Engineer: The starting design is a 94-residue minibinder against the RNA chaperone Hfq from Caballeronia.

The target sequence is: MSGNPNDIQANFLEALVREQKIVWVFLVNGIKLTGQLMSFDQYVLALQSPTGVQVVYKSAVSTVSESHAIVKPRTKERPSRDAA

The binder starts as: SLSEKEVYSRLMRAISNFMTAIVKLVNAGLSEKEIRKKVKKLAKSMAKIVRDLEVLPEDFEESFMELFNSYDDFTKADKKYIKLFLKFALKALN

Modelled complex:
């Protein structure tokens, strides 16, 4: 195993970094940050936005989550799409 | 086929990556003509991704604008060319 399987935080953050996920970082002061989780260590997250990278101290973080679908899919008809 | 969650994840990553590329172009010391040309080319690449993911143009636009609005430190020039990118991408999608 590349890490401790019982270290929920490390395993979660490592997956977000590996999969290059866009995440929401909710701060305890109510601010929401958005970006790609580039890396982390014991004390900080490195969060990339289009304008640059910011270091976010874990002590200021309430929640980290993968961004959610905000758009309902309106793709081709679900039962007949690309059935050919 | 990809799950709805995976489609969304890939779409958001692509949008963010293209916004990053546009911000870099804006700050690279290029002429306005050169920036517009490169933005248009990037927009065609984005349109191809949207098609490959089978996302409707209006859903792409909604996701794009939500991500765009979630960032709060774009300069005026960044916003100009990011919006131009969206316009070109929507045009390429029909």
């Amino acid at each position: 195993m590349s890490g401790n399987p019982n270290d929920i935080q490390a395993n979660f953050l490592e997956a977000l970094v590996r999969e290059q996920k866009i995440v929401w970082v909710f701060l305890v002061n109510g601010i929401k940050l958005t970006g790609q989780l580039m890396s982390f260590d014991q004390y900080v997250l490195a969060l990339q936005s289009p304008t640059g990278v910011q270091v976010v101290y874990k002590s200021a973080v309430s929640t980290v989550s993968e961004s959610h679908a905000i758009v309902k899919p309106r793709t081709k008809e679900r039962p007949s799409r690309d059935a050919a | 086929s990809l799950s709805e969650k995976e489609v969304y994840s890939r779409l958001m990553r692509a949008i963010s990556n293209f916004m990053t590329a546009i911000v870099k172009l804006v700050n690279a010391g290029l002429s306005e003509k050169e920036i517009r040309k490169k933005v248009k080319k990037l927009a065609k690449s984005m349109a191809k991704i949207v098609r490959d993911l089978e996302v409707l143009p209006e859903d792409f636009e909604e996701s794009f604008m939500e991500l765009f609005n979630s960032y709060d430190d774009f300069t005026k020039a960044d916003k100009k060319y990011i919006k131009l990118f969206l316009k070109f991408a929507l045009k390429a999608l029909n």

How does it sit?

Analyst: Along binder helix 1, K5 forms a salt bridge with target E66, Y8 lies against target S67, H68 and A69, and S9 hydrogen-bonds to target K21. Binder M19, T20, V23, Y71, D73 and F74 gather around the target's P50–T51 loop, while helix 3 reaches target T34 and V71. All structures and binding outcomes here are computational estimates, and none has been measured.

Engineer: The first round is N17L, at a helix 1 position with no steady target contact. Is it predicted to impair binding?

Analyst: No, predicted binding is left intact. Leucine finds no lasting partner either, so the starting design remains the current lead.

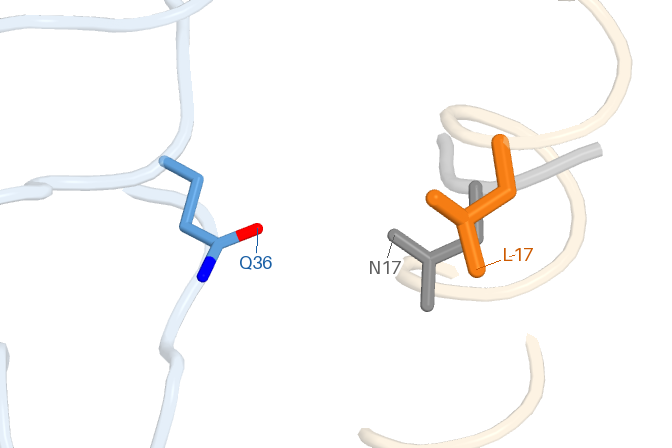
N17L is shown near target Q36, with the old side chain gray, the new one orange and target residues blue. Here and below, any dashes link polar atoms that lie close in one sampled model; a bond that most other predictions lack is treated as absent in the text.

Engineer: In helix 3, E62 grazes target I70. Is E62D predicted to be beneficial, detrimental or neutral?

Analyst: Neutral. The shorter aspartate loses that touch, which apparently matters little. The change is set aside.

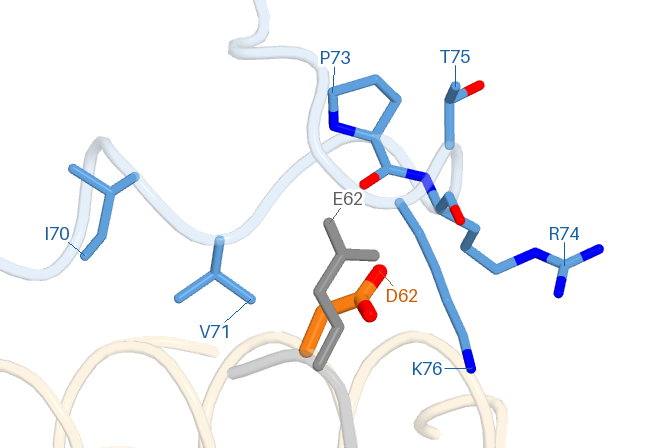
E62D is shown with target I70, V71 and P73 through K76.

Engineer: F74Y alters a binder loop residue resting on target P50 and T51. Does it strengthen, weaken or preserve binding, by your best estimate?

Analyst: Weakens, by this estimate. The variant has no reliable modelled placement, so its contacts are unknown. The added hydroxyl may be hard to accommodate there.

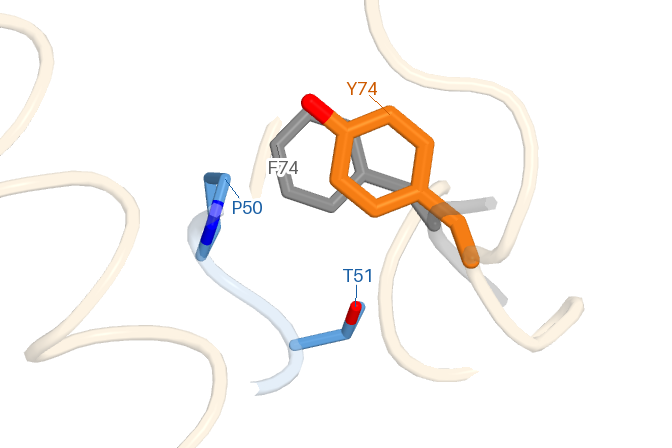
F74Y is shown with target P50 and T51.

Engineer: M12 in helix 1 brushes target I22 and S67. Is M12I predicted to bind more tightly than the current lead?

Analyst: No, about as tightly. Isoleucine settles against target I22, probably a fair exchange of hydrophobic side chains. M12 stays.

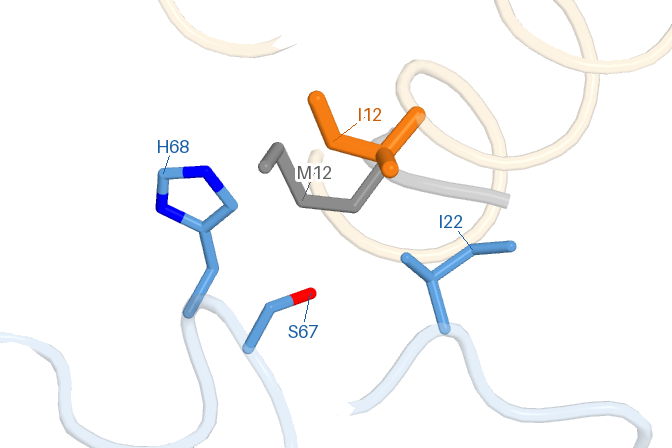
M12I is shown with target I22, S67 and H68.

Engineer: Y8G removes the helix 1 side chain that lies on target S67, H68 and A69 and hydrogen-bonds to the H68 backbone. Is predicted binding enhanced?

Analyst: Yes, enhanced, and this becomes the current lead. G8 only skims target A69, but binder M12 now meets target H68, and binder S63 contacts target A69 and hydrogen-bonds to the target's I70 backbone. Removing the ring may let this target loop lie closer to both helices.

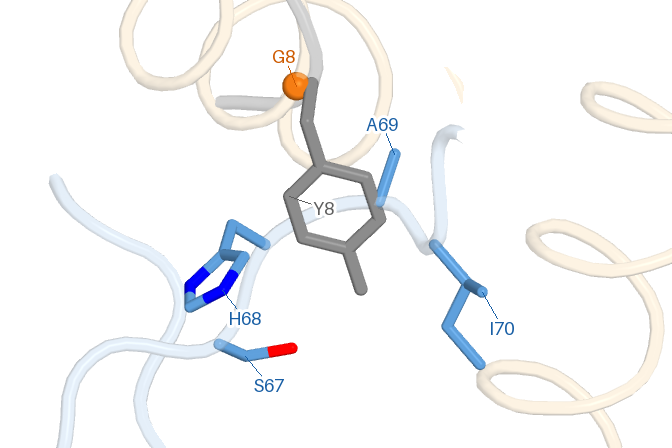
Y8G is shown with target S67 through I70.

Engineer: L67 in helix 3 lightly touches target I22 and T34. Does L67F impair modelled binding?

Analyst: Yes, it is impaired. F67 contacts target T34 and P50, and gains elsewhere include a salt bridge from binder E66 to target K32. However, binder T20 leaves target P50 and binder L56 leaves target R74. The larger ring may shift the fit.

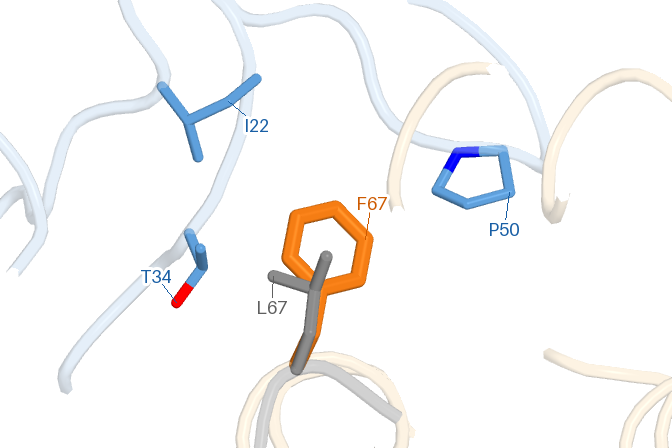
L67F is shown with target I22, T34 and P50.

Engineer: Binder E62 now leans on target I70 and forms a salt bridge with target K72. Which label fits E62Q: beneficial, detrimental or neutral?

Analyst: Neutral, as predicted. Glutamine keeps the packing without the salt bridge, suggesting that the charge is dispensable. The current lead stands.

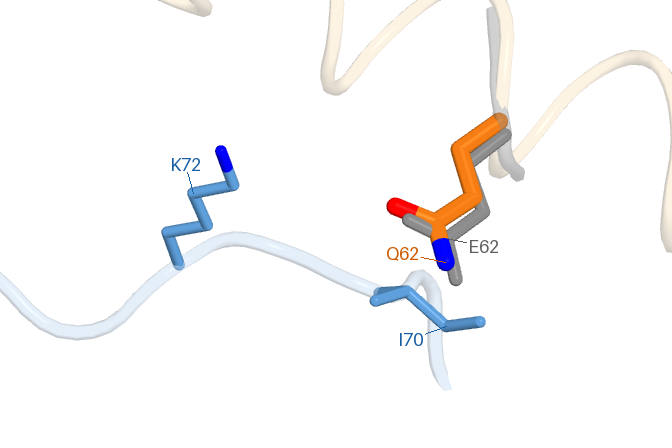
E62Q is shown with target I70 and K72.

Engineer: This round pairs E4D with E54D. E4 in helix 1 contacts target V71, while loop residue E54 has no steady partner. Would you expect stronger, weaker or preserved binding?

Analyst: Preserved, by this estimate. D4 meets target P73, D54 meets target R74, and binder D59 gains target V71. Both changes keep the negative charge, which may explain the tolerance. Neither is kept.

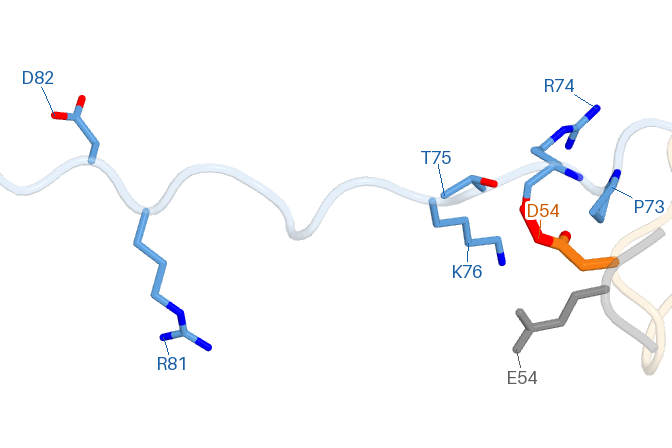
E54D is shown with target P73 through K76, R81 and D82.

Engineer: E54Y puts a ring at that same unengaged loop position. Is it predicted to bind more tightly than the current lead?

Analyst: No, about as tightly, so E54 stays. Y54 reaches target R74 and binder E4 gains target P73, but contacts this far along the target's tail seem to add little.

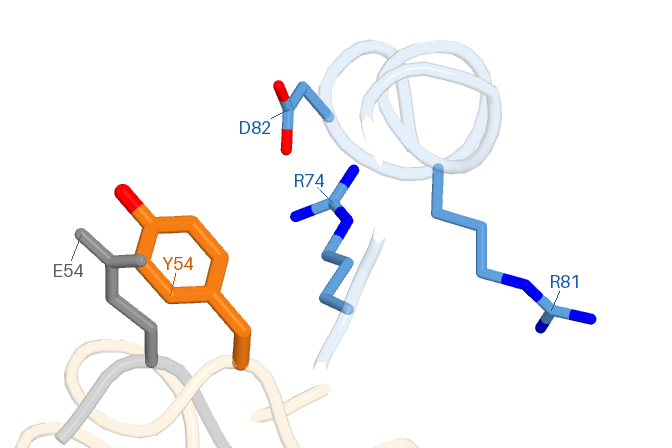
E54Y is shown with target R74, R81 and D82.

Engineer: L67I changes the helix 3 leucine that grazes target I22 and T34. Is modelled binding enhanced?

Analyst: No, diminished. I67 brushes only target T34. Binder D59 gains target I70, but binder V23 and L56 lose target T51 and R74, respectively. Since phenylalanine also fares worse, leucine's particular shape probably matters.

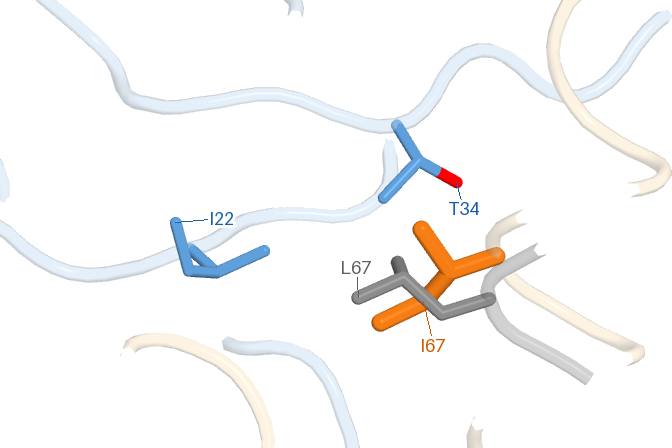
L67I is shown with target I22 and T34.

Engineer: T20 in helix 1 sits against target P50. Is T20D expected to impair binding?

Analyst: Yes, predicted binding is impaired. D20 still meets that proline, but binder M12 and V23 lose target H68 and T51, respectively. A carboxylate is probably costly to bury against a nonpolar ring.

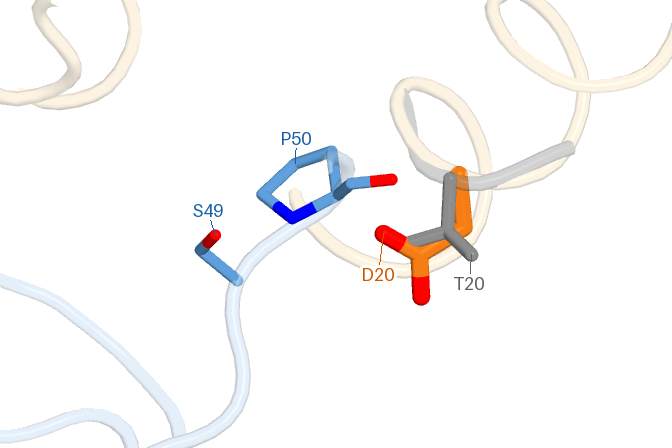
T20D is shown with target S49 and P50.

Engineer: R13 in helix 1 hydrogen-bonds to the backbone of target E19 and contacts target Q20. Is R13D beneficial, detrimental or neutral?

Analyst: Detrimental, in the prediction. D13 only skims target Q20 and I22, and binder L56 loses target R74. The likely trouble is that aspartate has neither arginine's reach nor its hydrogen-bond donors.

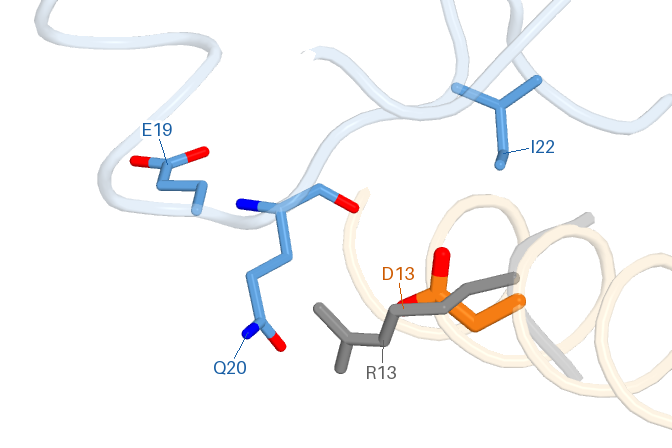
R13D is shown with target E19, Q20 and I22.

Engineer: Binder loop residue Y71 covers target T34, S49 and P50. Do you estimate that Y71F strengthens, weakens or preserves binding?

Analyst: Preserves it, by this estimate. F71 covers the same residues, although binder M12 and L56 lose target H68 and R74, respectively. The ring appears to matter more than the hydroxyl. Y71 is retained.

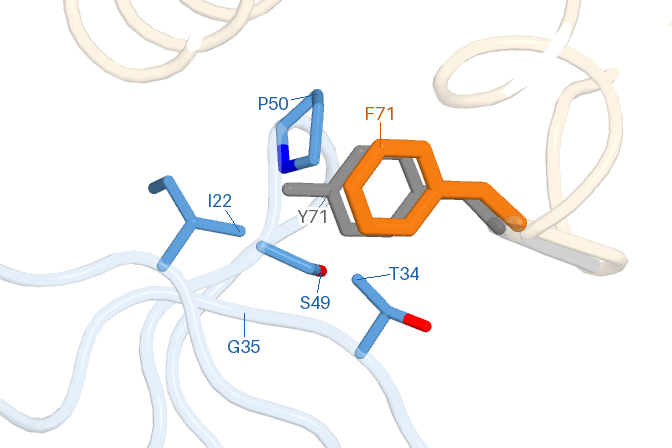
Y71F is shown with target I22, T34, G35, S49 and P50.

Engineer: L11 in helix 1 rests on target A69. Does the L11M variant bind more tightly than the current lead?

Analyst: No, it is predicted to hold about as tightly. M11 meets target V71 instead, and binder M12 loses target H68, perhaps an even trade. L11 stays.

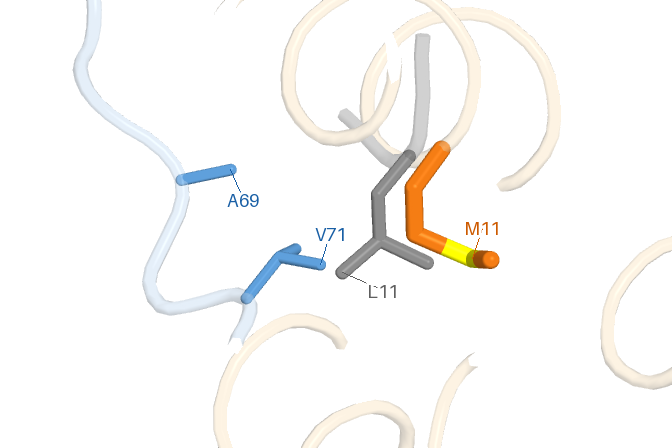
L11M is shown with target A69 and V71.

Engineer: S3, near the binder's N terminus, has no lasting target contact. Does S3K enhance predicted binding?

Analyst: No, it is essentially unaltered, probably because lysine also finds no partner. Binder V7 and D59 gain target V71 and I70, respectively, while binder L56 loses target R74. The change is dropped.

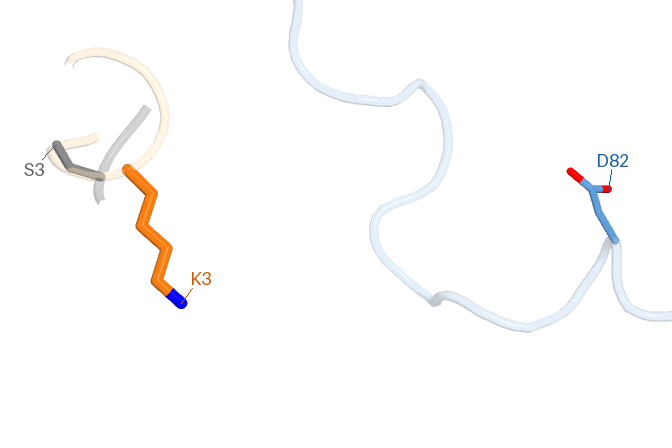
S3K is shown with target D82.

Engineer: E4Y and S63N come together. E4 touches target V71, while S63 in helix 3 contacts target A69 and hydrogen-bonds to the target's I70 backbone. Does the pair impair predicted binding?

Analyst: No, it improves predicted binding, and both changes enter the current lead. Y4 has no steady contact, and binder M12 loses target H68. N63 keeps serine's interactions and adds packing against target I70. That may help, but neither change is tested alone.

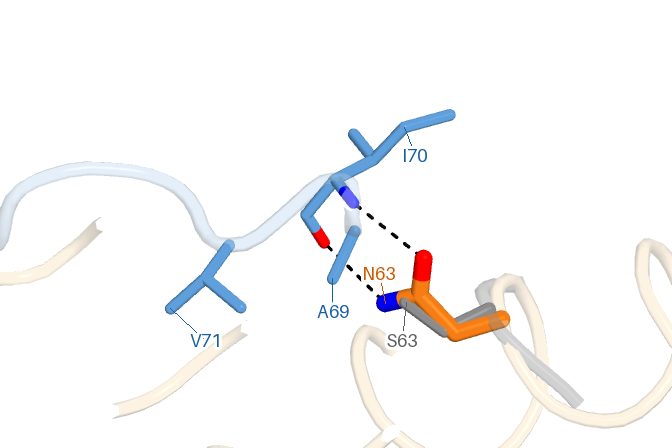
S63N is shown with target A69, I70 and V71.

Engineer: N63K replaces that asparagine on target A69 and I70, alongside N94Q at the binder's unengaged C terminus. Is the pair beneficial, detrimental or neutral?

Analyst: Detrimental, as modelled. K63 loses the hydrogen bond and merely brushes target H68, A69 and I70, while Q94 stays unengaged. Binder V55 gains target V71, but binder D59 loses its bond to the target's K72 backbone, and binder E62 leaves target I70. The long lysine is the likelier cause, though the pairing leaves that unproven.

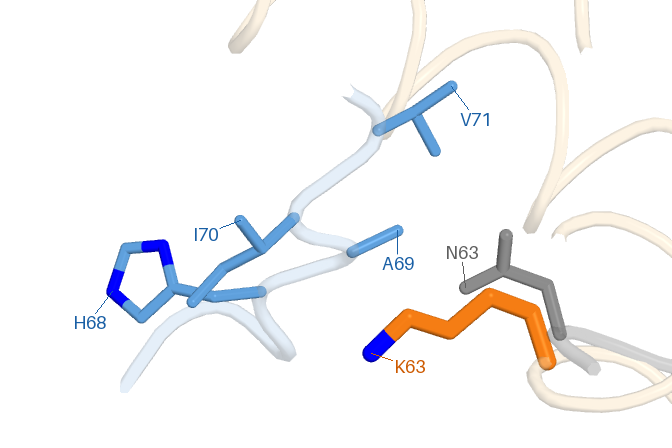
N63K is shown with target H68 through V71.

Engineer: F74L replaces the binder ring lying on target P50 and T51. What is your estimate: does it strengthen, weaken or preserve binding?

Analyst: Weakens, by this estimate. Leucine hardly reaches either residue, and binder M12 loses target I22. With tyrosine also worse, the site seems to favor a flat ring without a polar tip.

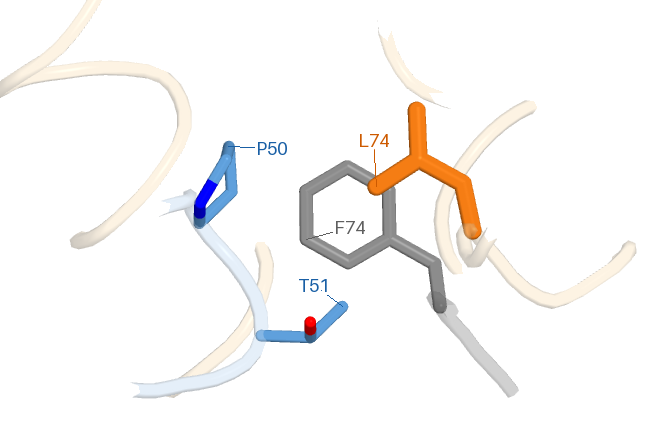
F74L is shown with target P50 and T51.

Engineer: S16 in helix 1 contacts target I22. Is S16F predicted to bind more tightly than the current lead?

Analyst: Yes, more tightly, and it is carried forward. F16 spans target I22, G35, Q36, S49 and P50, probably filling space that serine leaves empty. Binder G8 gains a backbone-to-backbone hydrogen bond with target A69, which binder L11 also contacts. Binder S9 switches its hydrogen bond from target K21 to target E66, and binder R13 releases target E19 and Q20, so those particular arginine contacts appear dispensable.

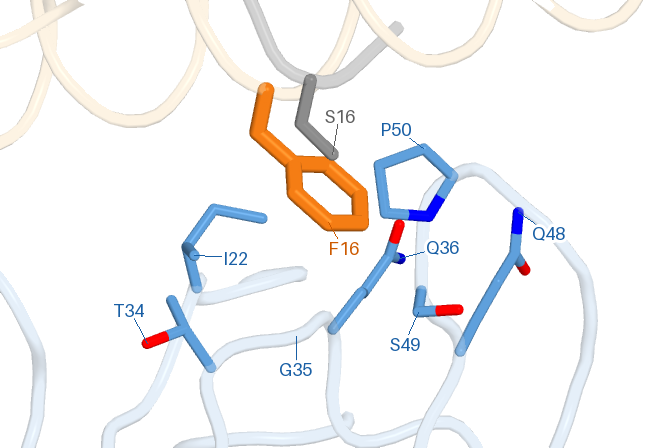
S16F is shown with target I22, T34 through Q36, and Q48 through P50.

Engineer: Which design is best overall?

Analyst: The one carrying E4Y, Y8G, S16F and S63N. Its predicted binding is far better than the starting design's, and its interface is modelled with confidence.

Its sequence is: SLSYKEVGSRLMRAIFNFMTAIVKLVNAGLSEKEIRKKVKKLAKSMAKIVRDLEVLPEDFEENFMELFNSYDDFTKADKKYIKLFLKFALKALN

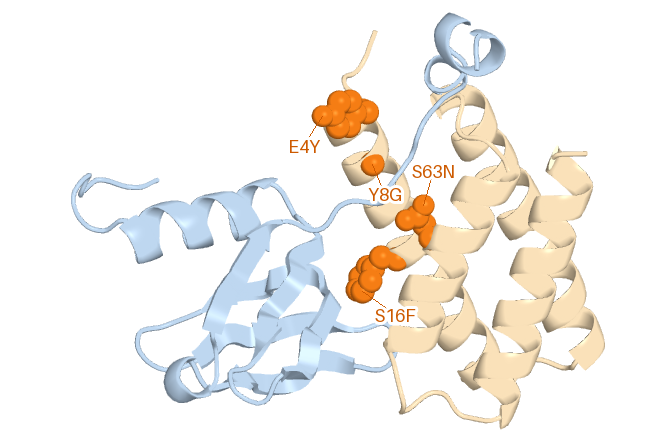
The final complex is shown with the target pale blue, the binder pale orange and side chains that differ from the start as orange spheres.

Engineer: What does this target want from a binder?

Analyst: The predictions favor a largely nonpolar surface around target P50, T51 and the neighboring strands. On the binder, that means phenylalanine at 16 and 74, tyrosine or phenylalanine at 71, and leucine at 67, supported by M19, T20 and V23.

Along the target loop from H68 to K72, they favor close approach and hydrogen bonds to the backbone. Binder G8 appears to make room, and G8, N63 and D59 supply the bonds, although the gain with N63 is seen only together with Y4.

They disfavor aspartate at binder 13 or 20, tyrosine or leucine at 74, phenylalanine or isoleucine at 67, and probably lysine at 63. The changes tried at binder 3, 17, 54 and 62 make little difference, suggesting that a close fit at the center matters more than added contacts or charges at the edge.